User: My target is the MGS-like domain of the carbamoyl phosphate synthase large chain from Bacillus anthracis, and my binder is an antibody Fv.

Target sequence: INIPTHGSVIITVADKDKEEAMEIAKRFHEIGYNLLATAGTAQSLTEQNIPVQVVNKIDSEDYNLLDIIRQGKAQFVINTLTKGKQPARDGFRIRRESVENGVACLTSLDTTRAILRVLESMTFSAHSMKEITQTKRHEVVHA

Starting design: VH: QVQLVQSGAEVKKPGASVKVSCKASGYSFKDYQMHWVRQAPGQGLEWMGYINPYFGTAKYNEKFRGKATMTSDTSASTAYMELSSLRSDDTAVYYCARQDLISNALDYWGQGTTVTVSS VL: DIVMTQSPSTLSASVGDRVTITCKASQDVLHKLAWYQQKPGKAPKLLISDASSLQSGVPSRFSGSGSGTEFTLTISSLQPDDFATYFCQQSQYIPYTFGQGTKLEIK

Backbone model:
């Protein structure tokens, strides 16, 4: 699976998962991802001063999260909806659309954290290498 | 067809206030953050902050805290910025600009509103 | 605040030239960098988002590259419509900040 290093993340999580998802969303934002979320999740992010754009749920007739997935505009989808006929049907459609468009759909926050650790390591390594290179250039010029 | 139409030019005296409007059309107003950017005569661009119309919450560049107040009226698809206690160095063109849904870039801009503060 | 420094401040060029404008950030802003074009008396126009993503309707002679602290806007073959002022903007950290601008003039 191709792991993108920046771009957009769609976050749509069940109420019980919102607190844990806020930490995850903040971490995606800190490594440069743009955050998109459905209204309930977006409200929680806004309350914590995390920049987020609201996207319409799958059942909206307006431009919605499936449209974003189909257009290749999202790099990750985090979807942890709970049991129920409608949430299960929506979750299935989101996962199917993600697979059909090559978008990583993460249904476990534990898996999402594991991927985040990898992405953060890649970002930290690139940042550290630039700092080391700049420091060595200064030392050569001054020496 | 996304379009942002701002209110007309204003001439004000020091100490007054002004409220600039930005009427949006061609998209779902509540779903996009609206930014305000100023440009003093002959100068570059300066980010002032944004309003999130869905929640009615604003985020300010601290330089403008207390000077600018950003609000919105979702039923009118209109964002507002009020500038208080105007000074001559508040003379500028003020732009509204929509944040792109996917990125933090500003993809559509209003035509600008010139505010002139003269003693 | 993150300072965005553009160079050069003014650039004179002829139609057909390849033009390069640079933008340097005082801190790492990852890929959160946009380029705007502004003509006199007009609002800015978005050209490039996320350092290298070309906006729909923007000619392919415009391209962006870079990440972290150093970014480049390139116009591969300058056209008459391209004489304008160009601004970069970082959007990783609040307050979002613009570069001071690069005025591209016809020679």

What site does the antibody cover?

Advisor: The heavy chain meets the target's loop around Val52, Gln53 and Val54, the helix from Ala39 to Thr46, and the strand at Asn34. The light chain lies beside target residues His29 to Gly32, reaching His6 and His127. All structures and outcomes here come from a structural model, so they are plausible predictions that no measurement has checked.

Antibody residues carry H: or L: for heavy or light chain, and target residues have no prefix. Numbering is sequential along each chain. Each trial builds on and is compared with the parent, the best design so far.

User: What does H:Leu101Val/H:Ser103Gln/L:Tyr96Asp do?

Advisor: The modelled interaction gets weaker, so the parent stays. In CDR-H3, H:Leu101 reaches Gln53, Tyr63 and Ile68. The shorter valine keeps Gln53 and gains backbone hydrogen bonds, but loses Tyr63 and Ile68. The other two positions lose their faint contacts. Reduced hydrophobic packing may contribute, although no single mutation can be blamed.

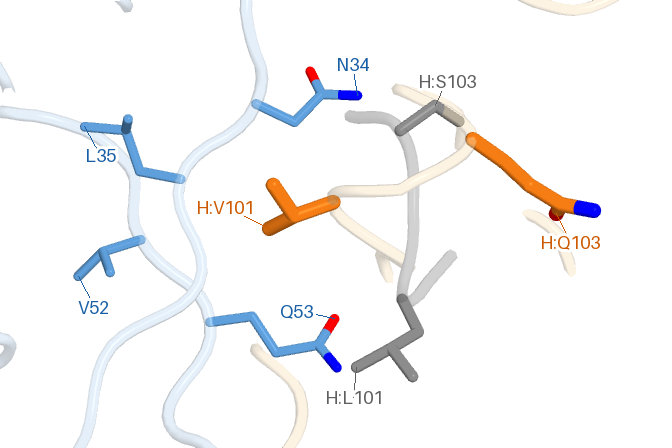
H:Leu101Val/H:Ser103Gln near Asn34, Val52 and Gln53, with the old binder overlaid on the new pose, old side chains gray, new ones orange and target residues blue. These views use one predicted model apiece and draw its polar contacts as dashes; the text goes by what most predictions agree on, which may be fewer bonds.

User: What about H:Gln33Phe/H:Phe55Tyr?

Advisor: The pair is predicted to be deleterious, with some doubt, and is not kept. In CDR-H1, H:Phe33 trades a hydrogen bond to the Val52 backbone for packing against Pro51, Val52 and Gln53. In CDR-H2, H:Tyr55 adds hydrogen bonds to the backbones of Ala39 and Gln43. Meanwhile H:Gln99 and H:Asp100 lose contacts with Gln53, which may offset those gains.

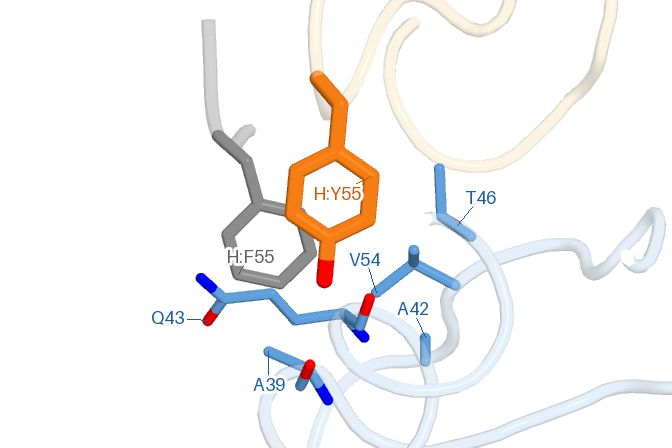
H:Phe55Tyr beside Ala39, Ala42, Gln43, Thr46 and Val54.

User: How does H:Gln99Glu fare?

Advisor: The modelled interaction gets far weaker, and the mutation is dropped. This CDR-H3 glutamine rests against Gln53, whereas with glutamate the antibody cannot be placed reliably. The two side chains have nearly the same shape, which suggests that a negative charge is poorly accommodated here.

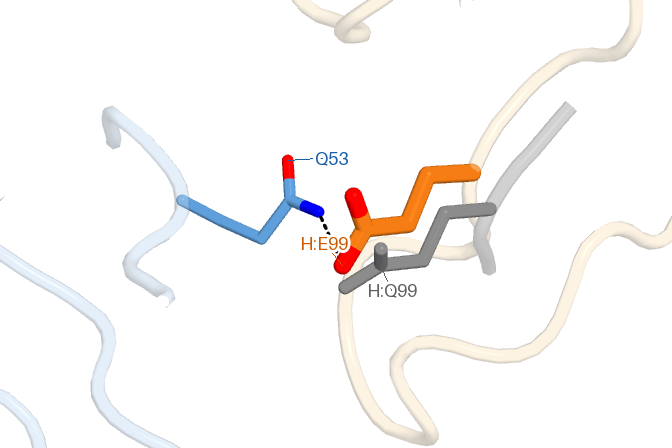
H:Gln99Glu with target residue Gln53.

User: And L:Tyr96Val?

Advisor: It is predicted to be strongly deleterious, so the parent stands. The CDR-L3 tyrosine only grazes Pro51, yet replacing it leaves no dependable model of the complex. That contact hardly explains the result. The ring may instead support the neighbouring loops where the heavy and light chains meet, which would also fit the trial containing L:Tyr96Asp.

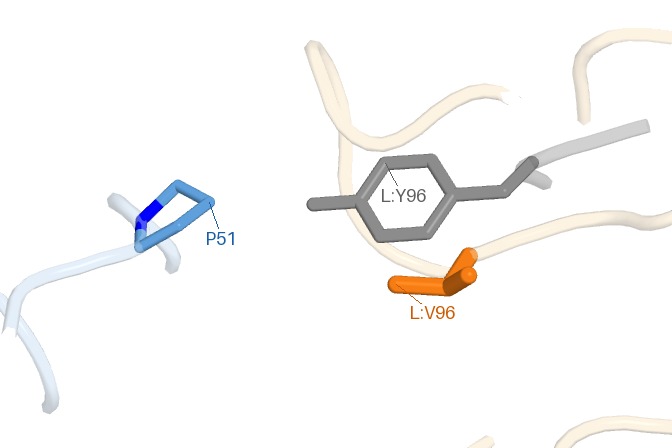
L:Tyr96Val with target residue Pro51.

User: What happens with H:Gln33Phe alone?

Advisor: The modelled interaction gets far stronger, and this becomes the parent. The glutamine's hydrogen bond to the Val52 backbone goes, but the ring lies across Pro51, Val52 and Gln53, and the backbone bond to Gln53 survives. Covering the nonpolar proline and valine appears to be worth more than the polar contact. The comparison also points to H:Phe55Tyr as the liability in the earlier pair, despite its added hydrogen bonds.

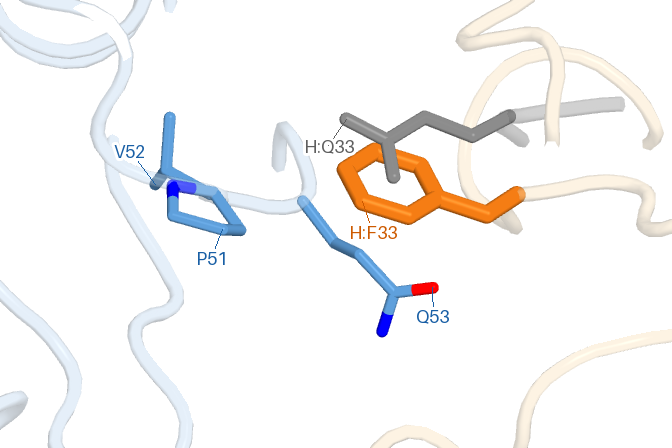
H:Gln33Phe against Pro51, Val52 and Gln53.

User: What does H:Tyr32Ile do next door?

Advisor: It is predicted to be neutral and is not carried forward. The tyrosine brushes Gln53, Tyr63 and Lys73, while isoleucine brushes only Gln53. Neither engages the target closely, so the ring seems to contribute little in this parent.

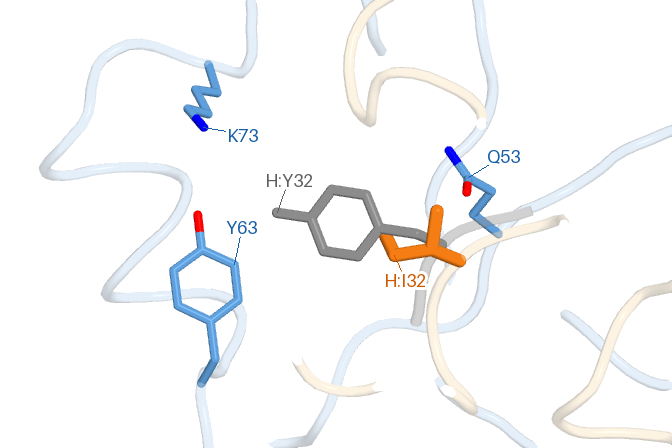
H:Tyr32Ile near Gln53, Tyr63 and Lys73.

User: How about H:Asp100Asn?

Advisor: The modelled interaction stays about the same, and the parent is retained. The CDR-H3 aspartate makes only marginal contact with Asn34 and Gln53. Asparagine hydrogen-bonds to Gln53, but through its backbone, which needs no particular side chain. Nearby, H:Leu101 and H:Ile102 gain backbone bonds to Ser8 while H:Leu101 leaves Leu36 and Ile68, so gains and losses may cancel.

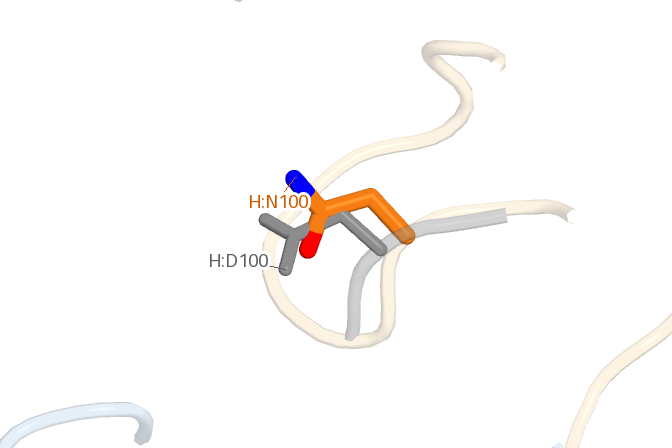
H:Asp100Asn, with no target residue near enough to be drawn.

User: What comes of H:Asp31Tyr/H:Thr57Val/H:Ser103Ile?

Advisor: Together they are predicted to be beneficial, and all three enter the parent. H:Asp31 only skims the target by this stage, whereas tyrosine lies against Val54 and Asn56 and hydrogen-bonds to the latter. In CDR-H2, H:Val57 replaces a hydroxyl with a methyl group and settles against Thr46. H:Ile103 loses the serine's backbone bond to Asn34. The added packing plausibly outweighs that loss, but the trial does not separate the contributions.

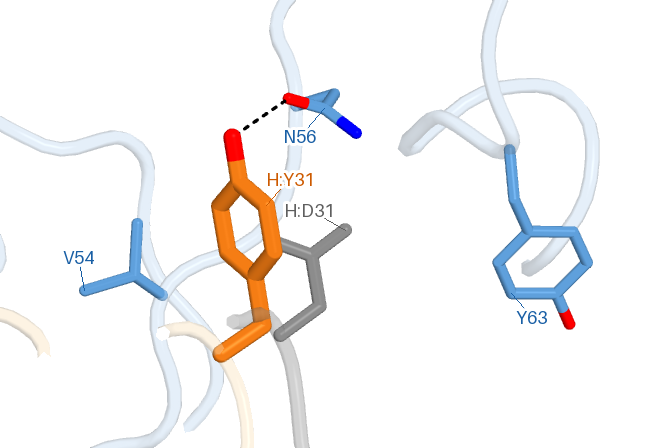
H:Asp31Tyr near Val54, Asn56 and Tyr63.

User: And H:Tyr54Arg/H:Phe55Tyr/L:His31Tyr?

Advisor: This set makes the modelled interaction far weaker and is discarded. In the parent, H:Tyr54 covers Ala39 and Val54, H:Phe55 covers Ala42, Gln43, Thr46 and Val54, and L:His31 meets His6. The variant's placement is too uncertain for new contacts to be read. Arginine may suit the nonpolar patch poorly, and H:Phe55Tyr is already suspect, but the light-chain mutation could also contribute.

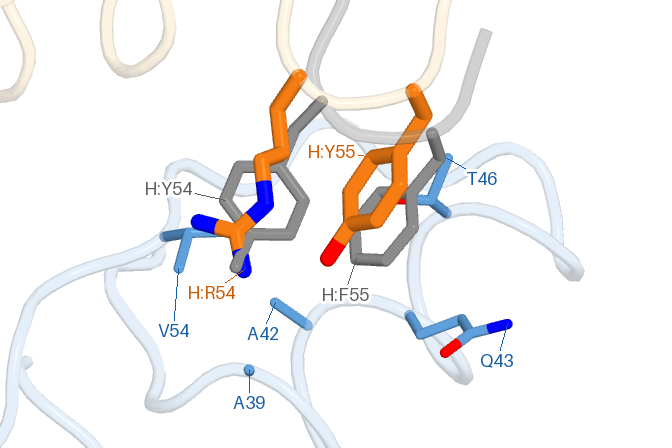
H:Tyr54Arg/H:Phe55Tyr with Ala39, Ala42, Gln43, Thr46 and Val54.

User: What is the effect of H:Asn104Gly/H:Leu106Met?

Advisor: The modelled interaction gets slightly stronger, making this the parent. Glycine gives up most of the asparagine's contact with Asn34, and neither residue at H:106 touches the target consistently. L:Gln92 gains a hydrogen bond to the Glu30 backbone. The contacts at the mutated positions do not explain the gain, though CDR-H3 may settle more comfortably.

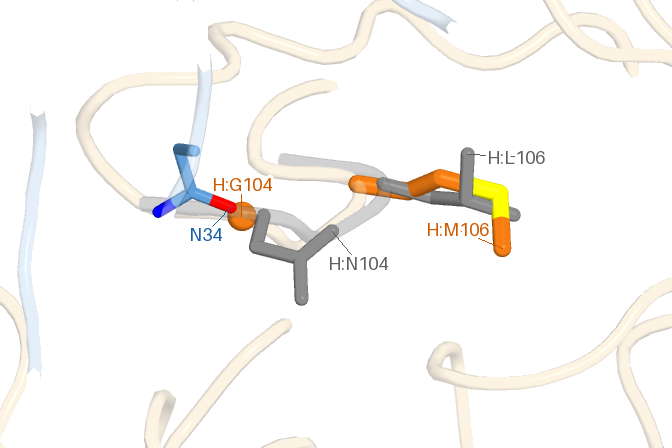
H:Asn104Gly/H:Leu106Met with target residue Asn34.

User: How does L:Tyr93Arg turn out?

Advisor: The prediction is neutral, so the tyrosine stays. It has no lasting target contact, while arginine reaches from CDR-L3 to form a salt bridge with Glu30. However, L:Gln92 loses its bond to the His29 backbone. Salt bridges at a protein surface often yield little because water already stabilizes both charges, and that may apply here.

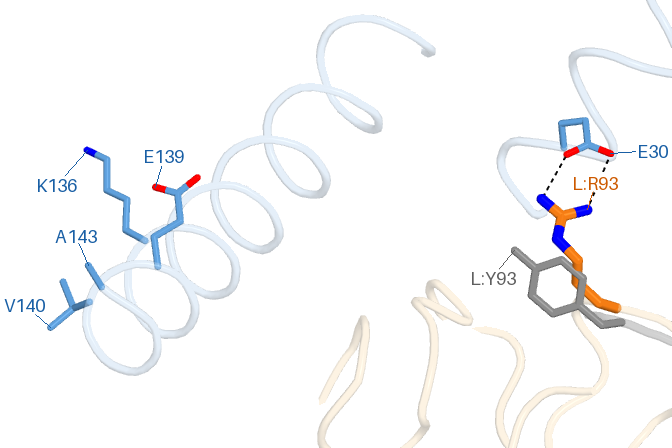
L:Tyr93Arg near Glu30, Lys136 and Glu139.

User: What about H:Pro53Ser/H:Tyr54Lys?

Advisor: The pair is predicted to be deleterious and is set aside. Lysine keeps the tyrosine's contact with Val54 but loses Ala39, and H:Tyr31 no longer rests on Asn56. As with arginine earlier, a flexible, charged side chain may be a poor substitute for a broad ring. Neither residue at H:53 engages the target, but removing proline could also loosen CDR-H2.

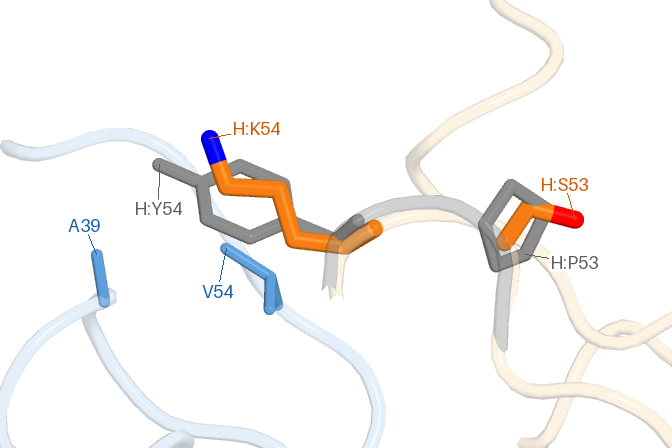
H:Pro53Ser/H:Tyr54Lys beside Ala39 and Val54.

User: What does H:Tyr31Ser/H:Asn52Tyr do?

Advisor: The modelled interaction is essentially unchanged, and the parent remains. Serine gives up the close contacts of H:Tyr31 with Val54 and Asn56. At H:52, where asparagine scarcely reaches the target, tyrosine lies against Gln53 and Val54 and hydrogen-bonds to the Val54 backbone. One ring may be compensating for the other on the same target loop.

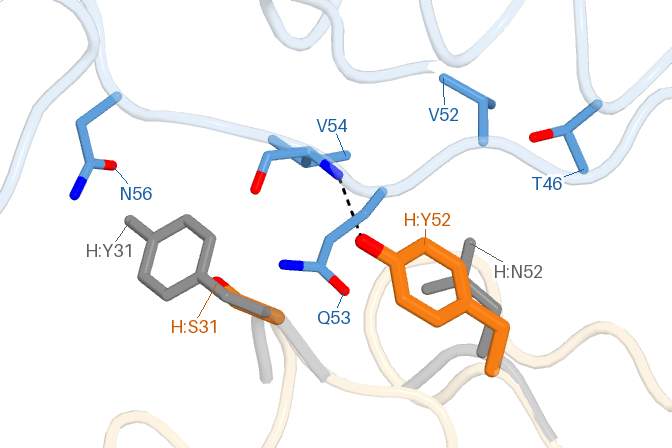
H:Tyr31Ser/H:Asn52Tyr around Val52, Gln53, Val54 and Asn56.

User: And L:Asp28Trp?

Advisor: It is predicted to be neutral and is not adopted. The CDR-L1 aspartate touches and hydrogen-bonds to His127. Tryptophan loses that bond but spreads over Ala126, His127, Lys130, Val140 and His142, while H:Ile102 loses Ile68. Extra contact near the end of the target chain seems to bring little, perhaps because that stretch is mobile.

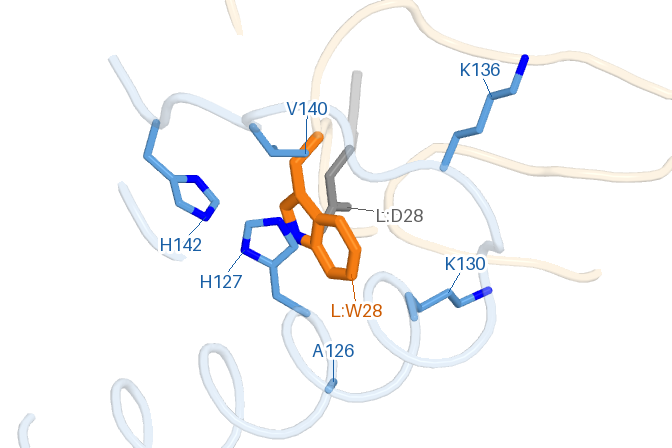
L:Asp28Trp among Ala126, His127, Lys130, Val140 and His142.

User: How does H:Gly104Arg/L:Asp28Tyr/L:Tyr93Thr fare?

Advisor: The modelled interaction gets weaker, so none is kept. Where glycine hardly meets Asn34, arginine presses against His6, Gly7 and Asn34, hydrogen-bonding to Asn34 and the backbones of Gly7 and Gly32. But L:Lys32 loses its own bond to Asn34, H:Ile102 leaves Ile68, and L:Lys24 approaches the similarly charged Arg137. L:Tyr28 lies around His127, and L:Thr93 stays clear of the target. Since other single mutations at those light-chain positions are neutral, crowding by arginine is a reasonable but unproven explanation.

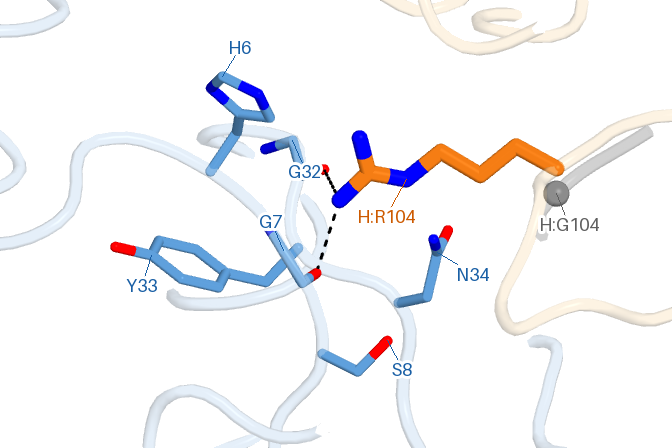
H:Gly104Arg beside His6, Gly7, Gly32 and Asn34.

User: What happens with L:Tyr93Glu?

Advisor: The modelled interaction holds about level, leaving the parent in place. Like tyrosine, glutamate finds no stable partner on the target. Elsewhere, L:Asp28 loses His127 and L:Lys24 picks up His138. With either charge tolerated, L:93 appears to have little influence.

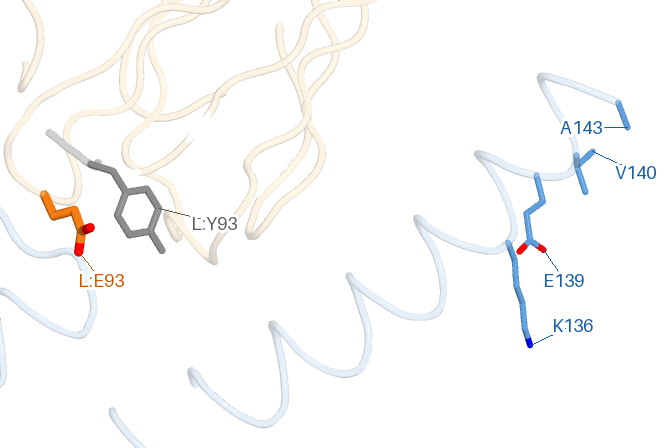
L:Tyr93Glu near Lys136, Glu139, Val140 and Ala143.

User: What about H:Asn52Asp/H:Leu101Pro/L:Tyr93Arg?

Advisor: The combination is predicted to be deleterious and is not kept. H:Leu101 makes backbone hydrogen bonds to Asn34 and Gln53. Proline touches Leu36 and Gln53 but makes neither bond, and H:Phe33 loses Pro51. Proline lacks an amide hydrogen and restricts the backbone, so it may disturb the fit of CDR-H3. L:Arg93 again pairs with Glu30, which is neutral on its own. H:Asp52 remains at the fringe of Thr46 and Val52, although its new charge could also carry a cost.

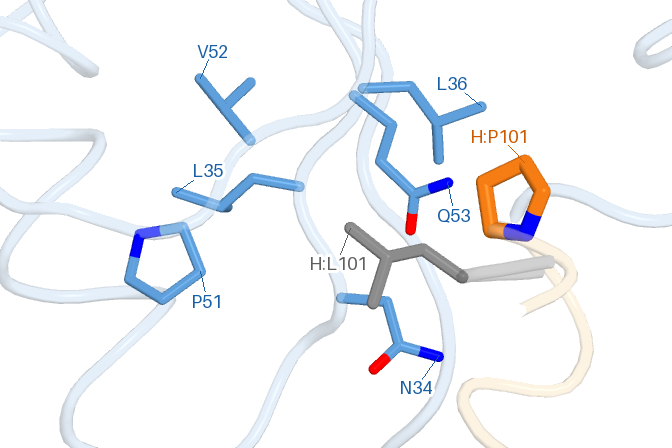
H:Leu101Pro near Asn34, Leu36, Val52 and Gln53.

User: Which design is best overall?

Advisor: It is the one carrying H:Asp31Tyr/H:Gln33Phe/H:Thr57Val/H:Ser103Ile/H:Asn104Gly/H:Leu106Met, with the light chain unchanged. Its modelled interaction is far stronger than the starting design's, and its interface is predicted with confidence.

Final design: VH: QVQLVQSGAEVKKPGASVKVSCKASGYSFKYYFMHWVRQAPGQGLEWMGYINPYFGVAKYNEKFRGKATMTSDTSASTAYMELSSLRSDDTAVYYCARQDLIIGAMDYWGQGTTVTVSS VL: DIVMTQSPSTLSASVGDRVTITCKASQDVLHKLAWYQQKPGKAPKLLISDASSLQSGVPSRFSGSGSGTEFTLTISSLQPDDFATYFCQQSQYIPYTFGQGTKLEIK

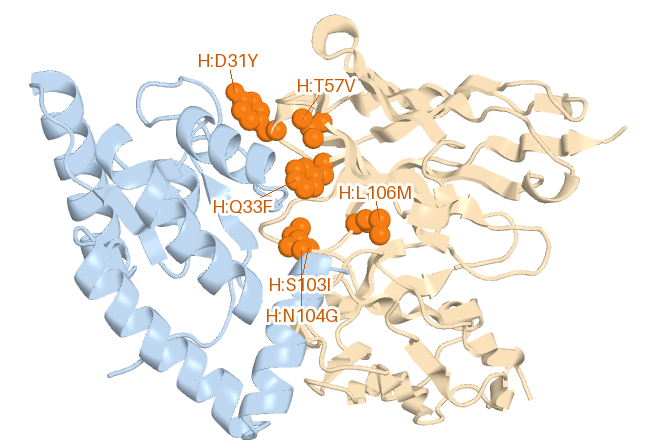
The whole final complex, with the target pale blue, the binder pale orange and side chains that differ from the start as orange spheres.

User: So what does this target want from a binder?

Advisor: The predictions favor aromatic and nonpolar cover over the target's Pro51 to Val54 loop and the adjacent helix. Phenylalanine at H:33, against Pro51 and Val52, has the clearest support. H:Tyr54 and H:Phe55 span Val54 and the helix, while H:Tyr31 and H:Val57, which arrive as part of a group, extend the cover to Asn56 and add to it at Thr46.

In CDR-H3, they favor uncharged glutamine at H:99, a residue such as leucine at H:101 whose backbone can bond to Asn34 and Gln53, and possibly a small residue at H:104. H:Ile102 supplies hydrophobic contact with Leu36 and Ile68, and L:Lys32 and L:Gln92 supply hydrogen bonds, though no trial varies these three. L:Tyr96 appears worth preserving despite its minimal contact.

The predictions disfavor glutamate at H:99, valine at L:96 and probably tyrosine at H:55. On the less direct evidence of combined mutations, they also disfavor positive charges at H:54, valine or proline at H:101, and arginine at H:104. Added contacts from L:28 or L:93 bring no predicted gain, so the priority is close nonpolar packing on the central loop with the surrounding hydrogen bonds intact.